# Shaping a minibinder against a Sel1 repeat protein

The starting design is a helical minibinder of 67 residues that rests its first and third helices against a Sel1 repeat family protein from Alphaproteobacteria.

Target sequence: MASAFVALGGYYLVGIPNSNVRRDPTRARDMYAYAASYFGDPEAQYRLARLYLDGAGAQRDARQAARWLFLSAQKGQYQAQAMLGSMLFRGDEGIGKQPARGLMWLTLARDSAAGPGDKWVVDLYEDAFQDATPDERAAALQYLEQWLKTSQR

Starting design: DQVRDDLVKLFEQSVKDVKEKMKEKDNDDDDIKDKIAKYKKAVKNTDDFAKIIDYIFEAFDLYMSIR

Structure prediction before any mutation:
Amino acid sequence: MASAFVALGGYYLVGIPNSNVRRDPTRARDMYAYAASYFGDPEAQYRLARLYLDGAGAQRDARQAARWLFLSAQKGQYQAQAMLGSMLFRGDEGIGKQPARGLMWLTLARDSAAGPGDKWVVDLYEDAFQDATPDERAAALQYLEQWLKTSQR
Amino acid sequence: DQVRDDLVKLFEQSVKDVKEKMKEKDNDDDDIKDKIAKYKKAVKNTDDFAKIIDYIFEAFDLYMSIR
């Protein structure tokens, strides 16, 4: 059921050309919210967060986006890990700056990146790593070790 | 054509999910079975994407109704 709501959300976000299914970003948000909340689907949680970051179908809200990204990232969704990691590292838009925890999430996301479509993930990691202090890099490794120990996969 | 096929596949998966939940809950409701048969027939006979989407929602409503 979750995959149907994610697919329908994608169709409503853009609309279906030459049909009676018009672009409806609010309905796309509702589809993703159903899958994110009721089914806990990490792909839906990531896509819902993207809508809050873009202000599509909902008022732009970086704090709400971060909450959904955290739930998705906890379940191993790597694009959510990258976006959350960057937001925490930079501390933009009212997000409390947490450089070491941000770098931990970016490291996890980088390790999942494969191929040219994921260059943005690698770029976010490399930018944060270069900007991080040695103490922040060391703390990020400790957070990563703790996460791996509790995640077991 | 690709979009219609995708929507029909989503509907068919939704029906499978309903049937699996009926079996899991030991629910043998004839009204649900009749609605599934009606929805399958309607989906086969339409090219209206919004109607196919409506039947996906109807299947979801059936899914939620199973206790």

Binder helix 1 runs past target Y11, A7, A4 and M1, with hydrogen bonds from D6 to target Y11 and from D17 to the target M1 backbone. Helix 3 stretches from the target loop around I16 and N20, across target L8 and F5, to the aromatic target residues Y34, Y38 and F39.

All structures and outcomes here are model predictions, untested by experiment. Each mutant is made from the working design, the best so far, and compared with it. Substitutions always belong to the binder.

## Helix 3 from end to end

A50->I + Y63->W + M64->L: keep or toss, binding-wise?

Prediction: Toss; binding worsens. In the working design, the A50 backbone hydrogen-bonds to target N20, Y63 lies against target M1, and M64 meets target Y38. The mutant has no reliable pose. Extra bulk at 50 or 63 may crowd the interface, but no single substitution can be blamed.

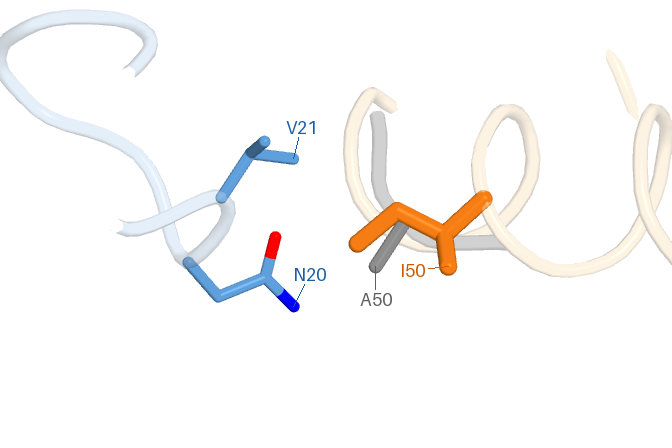
A50->I near target N20 and V21, overlaid on the earlier design's pose, with the old side chain gray, the new one orange and target residues blue. Throughout, dashed lines are the polar contacts of just the one model drawn; some don't hold up in repeat predictions, and the text doesn't count them.

What happens to binding if we go with M64->F?

Prediction: It improves. Methionine reaches only target Y38, whereas phenylalanine contacts target F5, Y34, Y38 and F39. A rigid ring probably fills this aromatic cluster better than a flexible chain. Binder F60 trades target Y34 and F39 for A4 and L8, and binder S14 loosens from target M1. F64 enters the working design.

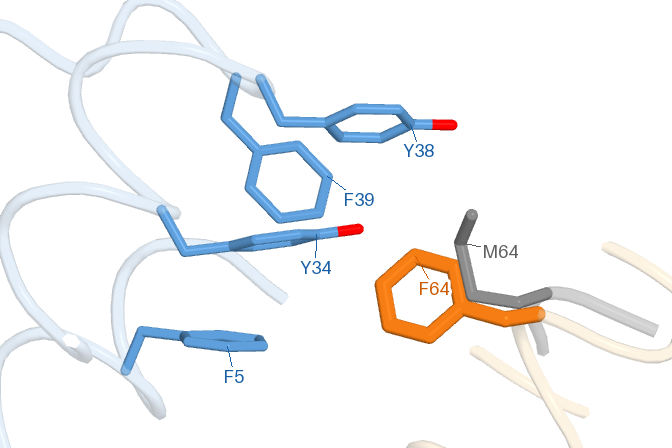
M64->F with target F5, Y34, Y38 and F39.

Does L10->R + F49->V + I53->Y + I56->N disrupt the binder's association with the target?

Prediction: Yes, severely, and no dependable pose remains. Beforehand, binder L10 covers target A4 and A7, F49 covers target I16 and S19, and both isoleucines touch target L8. Placing charged or polar groups on this greasy surface is a likely cost, though the four effects cannot be separated.

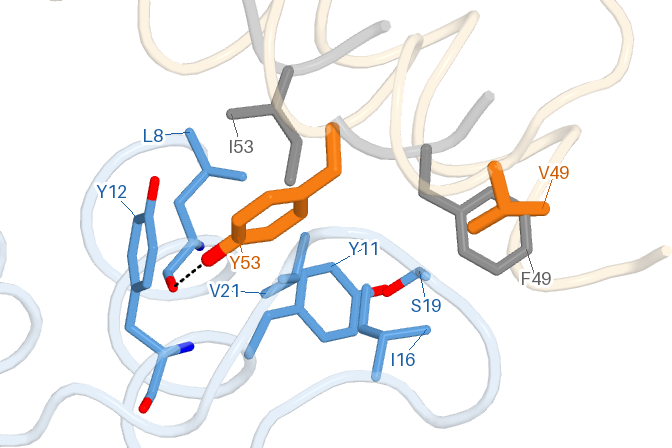
I53->Y and F49->V with target L8, Y11, Y12, I16, S19 and V21.

F49->H + F60->I: keep or toss for binding?

Prediction: Keep; binding improves. H49 preserves the contacts with target I16 and S19, a partly polar loop that may suit histidine. I60 holds target M1 and F5 but gives up A4 and L8. Binder F57 gains target Y12 and binder Y63 gains target F39, while D6 loses its hydrogen bond to target Y11. The smaller residue at 60 may let its neighbors settle, but the credit belongs to the pair, and both carry forward.

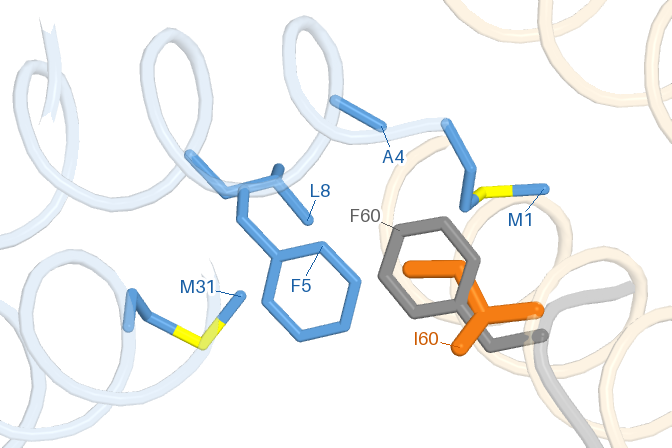
F60->I with target M1, A4, F5, L8 and M31.

What happens to binding with L7->K + A59->W + I60->R + F64->L?

Prediction: It gets much weaker, with no trustworthy pose. Positive charges replace L7, which lies on target Y11, and I60, which lies on target M1 and F5. Burying them would probably be costly. The mutant also removes the ring at 64 and greatly enlarges A59, which only grazes target M1.

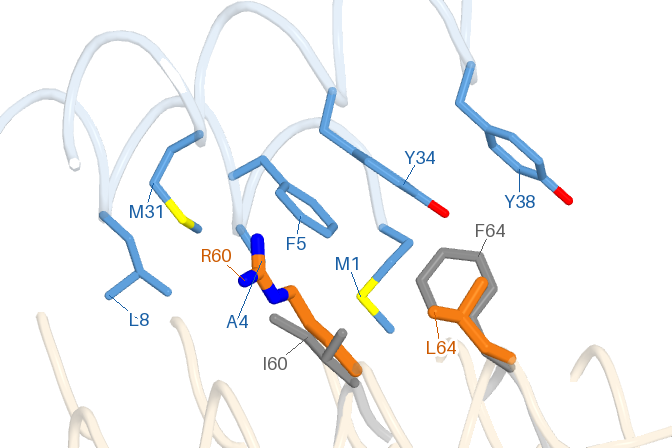
F64->L and I60->R, overlaid on the earlier design's pose, near target M1, F5, Y34 and Y38.

## Helix 1 and the target's N-terminal helix

Does S14->A disrupt association with the target?

Prediction: Yes, association weakens. Serine brushes target M1 and A4, and alanine brushes only M1. Such faint contacts do not explain the loss well. Still, this lone substitution shows that the model prefers serine, perhaps for its small polar hydroxyl.

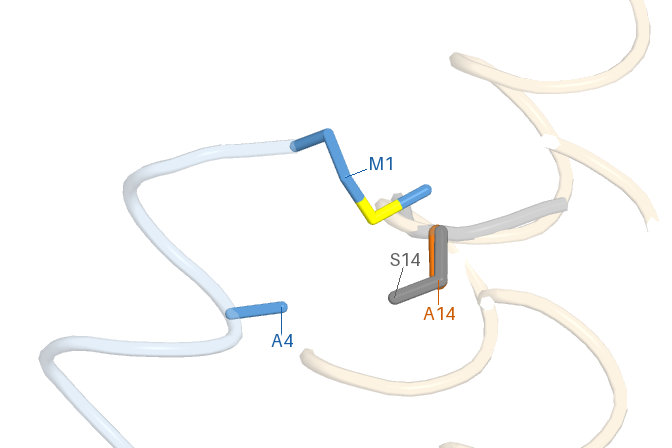
S14->A beside target M1 and A4.

D6->G + L7->F + S14->D + Y63->K: keep or toss?

Prediction: Toss; binding worsens greatly, and the model cannot place the mutant with confidence. In the working design, L7 and, faintly, D6 meet target Y11, while Y63 lies on target M1 and F39. Glycine may destabilize helix 1, and new charges at 14 and 63 may sit poorly beside target M1.

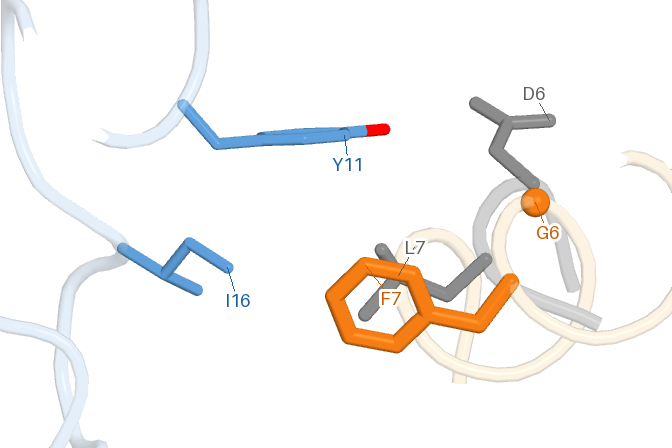
L7->F and D6->G, overlaid on the earlier design's pose, near target Y11 and I16.

What happens to binding if we choose S14->R + A50->S?

Prediction: Binding gets weaker, despite several new contacts. R14 presses on target M1 and A4, which serine only skims. S50 and binder D48 gain hydrogen bonds to target N20, and binder I53 gains target Y12. However, binder D17 loses its bond to the target M1 backbone, L10 leaves target L8, and F57 leaves target Y12. Bonds to a loop, which must compete with water, may not repay those losses.

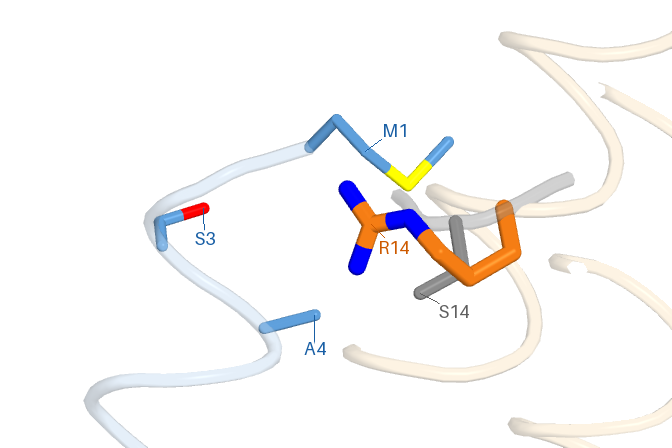
S14->R with target M1, S3 and A4.

## The surface around target L8 and Y11

Does L10->H + D17->N + I53->V + I60->F disrupt association?

Prediction: Yes, badly; no convincing pose emerges. Binder L10 and I53 normally share target L8, while D17 and I60 contact target M1. A polar ring at 10 and a shorter chain at 53 may weaken the hydrophobic center. F60 is compatible with a pose in earlier designs, so it is unlikely to be the whole cause.

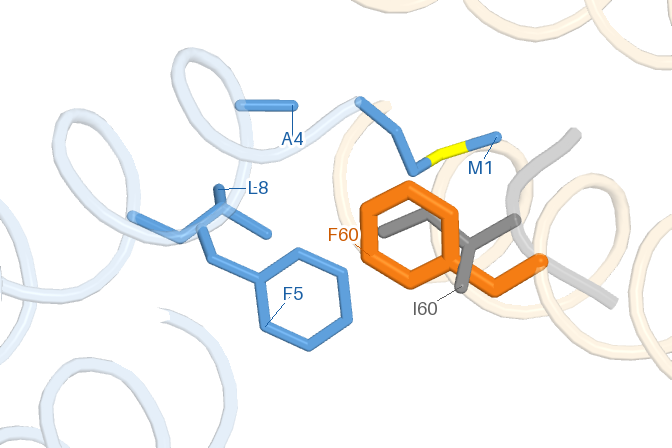
I60->F with target M1, A4, F5 and L8.

D6->H + F57->L: keep or toss, for binding?

Prediction: Either. Binding is about the same. Where aspartate hardly reaches target Y11, H6 both lies against it and hydrogen-bonds to it. F57 contacts target L8, Y12, R27 and M31, but L57 only skims L8, R27 and M31. Binder I53 picks up target Y12, and L10 loses target A4 and L8. Gains and losses may cancel, and the working design stays unchanged.

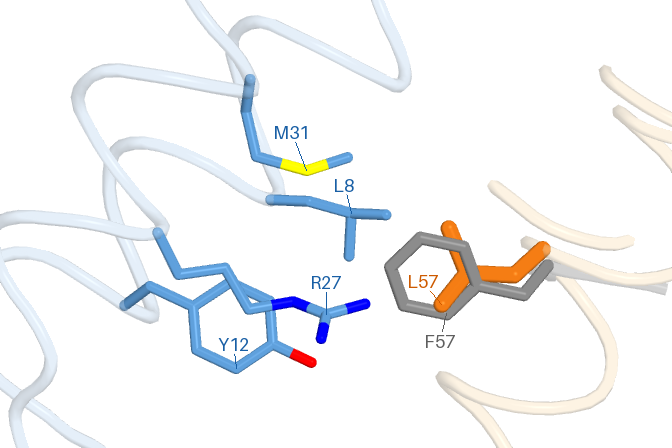
F57->L with target L8, Y12, R27 and M31.

What happens to binding with E12->K + S14->A + M22->R?

Prediction: It weakens. Binder positions 12 and 22 have no lasting target contact before or after. A14 again just brushes target M1, and binder F64 loses target F5. Since S14->A is unfavorable alone, it may account for the decline, though the added positive charge could contribute.

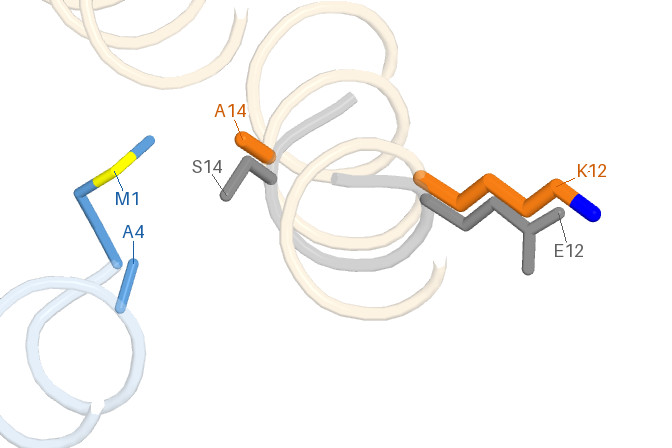
S14->A and E12->K, with target M1 and A4.

Does V3->I + F57->L + A59->V + S65->A disrupt association?

Prediction: No, association is promoted. I3 keeps valine's contact with target I16, and L57 retains only target L8 of phenylalanine's four partners. V59 loses a faint touch on target M1, and position 65 remains off the interface. The contacts do not explain the gain, although alanine at 65 may steady the helix. All four join the working design.

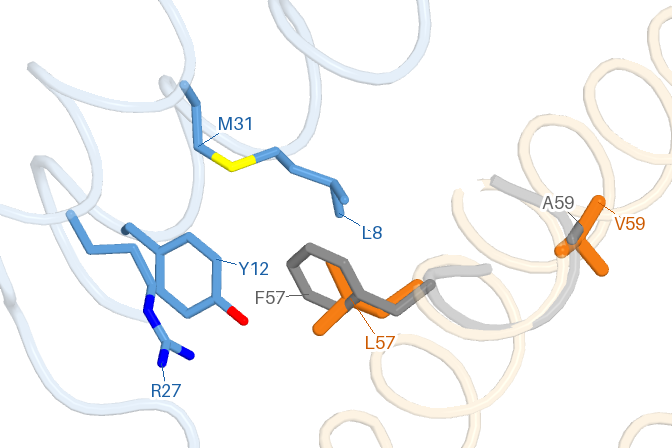
F57->L and A59->V, with target L8, Y12, R27 and M31.

## Packing along both helices

S14->L + I53->G + I60->A + Y63->F: keep or toss?

Prediction: Toss; binding is far worse, with no credible pose. Glycine and alanine remove most of the carbon that meets target L8 and V21 from position 53, and target M1 and F5 from position 60. That probably hollows out the interface, although the bulkier residue at 14 and the missing hydroxyl at 63 may also matter.

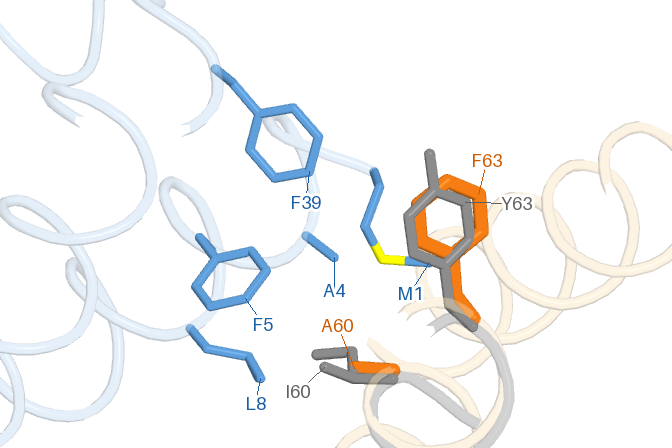
Y63->F and I60->A, overlaid on the earlier design's pose, near target M1, F5, L8 and F39.

What happens to binding if we go with D6->H + L10->V + E58->K?

Prediction: It improves. H6 again turns a faint contact with target Y11 into packing plus a hydrogen bond. V10 keeps target A4 and A7 but releases L8, position 58 stays clear of the target, and binder H49 loses target S19. Histidine's ring and polar nitrogens plausibly suit tyrosine, but its earlier pairing was neutral, so it cannot take sole credit. All three carry forward.

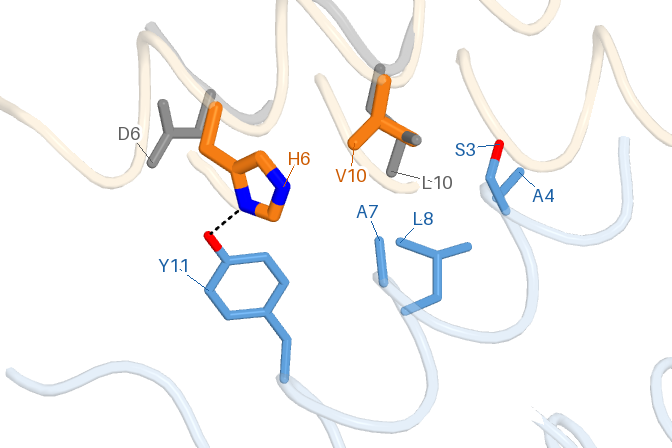
L10->V and D6->H with target S3, A4, A7, L8 and Y11.

Does L7->M + D17->S + I60->V disrupt association?

Prediction: Yes, association weakens. M7 adds target I16 to its contact with Y11, S17 preserves the bond to the target M1 backbone, and V60 still meets target M1 and F5. Binder I53 gains target Y11, while I3 loses it and A50 loses target N20. With so much preserved, the contacts offer no clear explanation.

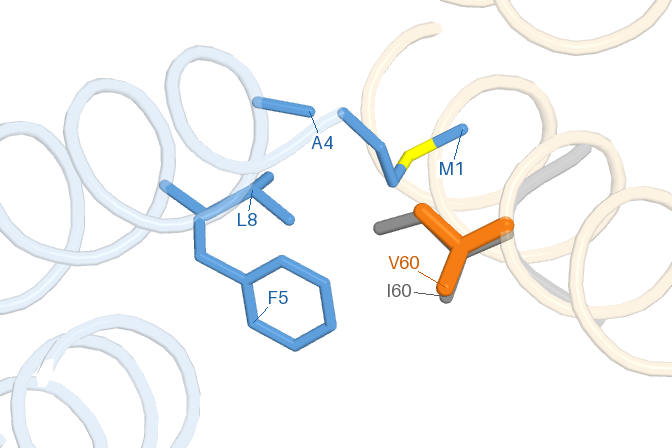
I60->V with target M1, A4, F5 and L8.

V18->F + F64->V: keep or toss, binding-wise?

Prediction: Either. Binding is roughly unchanged. Position 18 only grazes target M1 with either side chain, and V64 retains just target Y34 from the aromatic cluster. Binder S14 gains target M1 and I53 gains target Y12, while I60 loses target M1. The ring at 64 therefore seems dispensable in this pairing, for reasons the contacts leave unclear. The working design keeps V18 and F64.

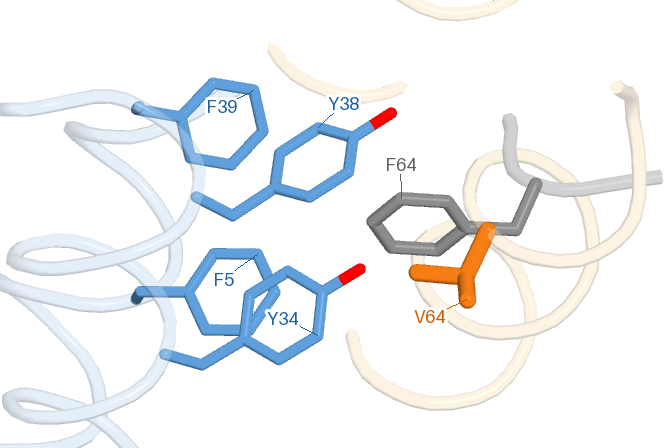
F64->V with target F5, Y34, Y38 and F39.

What happens to binding with V10->L + I53->V + L57->V?

Prediction: It gets much weaker. L10 touches target A4 and A7 just as valine does. V53 keeps target L8 and trades V21 for Y12, while V57 only skims target L8 and R27. Leucine at 10 is tolerated in earlier designs, so shortening two side chains over target L8 is the likelier cause.

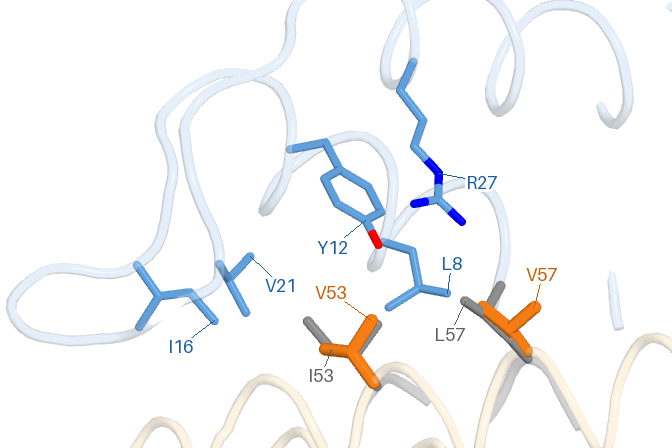
I53->V and L57->V with target L8, Y12, I16, V21 and R27.

## What this target wants from a binder

The best design carries V3->I + D6->H + L10->V + F49->H + F57->L + E58->K + A59->V + F60->I + M64->F + S65->A. It has a confidently modelled interface and is predicted to bind far better than the start.

Final design: DQIRDHLVKVFEQSVKDVKEKMKEKDNDDDDIKDKIAKYKKAVKNTDDHAKIIDYILKVIDLYFAIR

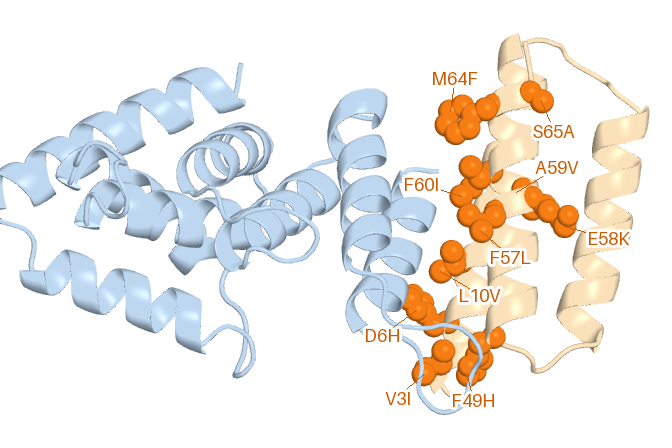
The whole final complex, with the target pale blue, the binder pale orange and side chains that differ from the start as orange spheres.

The predictions favor a hydrophobic stripe on binder helix 3, with I53, I56 and L57 over target L8, and I60 against target M1 and F5. Medium-sized aliphatic side chains serve well here. Binder Y63 covers target M1 and F39, and F64 fills the aromatic cluster. Phenylalanine beats methionine at 64 on its own, although valine is tolerated alongside F18. At the other end, binder H49 and the small A50 meet target I16 and N20.

On helix 1, the predictions favor I3, H6 and L7 around target Y11, a compact hydrophobic residue at 10 facing target A4 and A7, serine at 14, and D17 bonded to the target M1 backbone.

They disfavor alanine at 14, shortening 53 and 57 together, and charged or polar groups in the hydrophobic center. Apart from the first, these warnings come from combined substitutions, so they apply to patterns more firmly than to single positions. Extra contacts or hydrogen bonds alone do not ensure better predicted binding.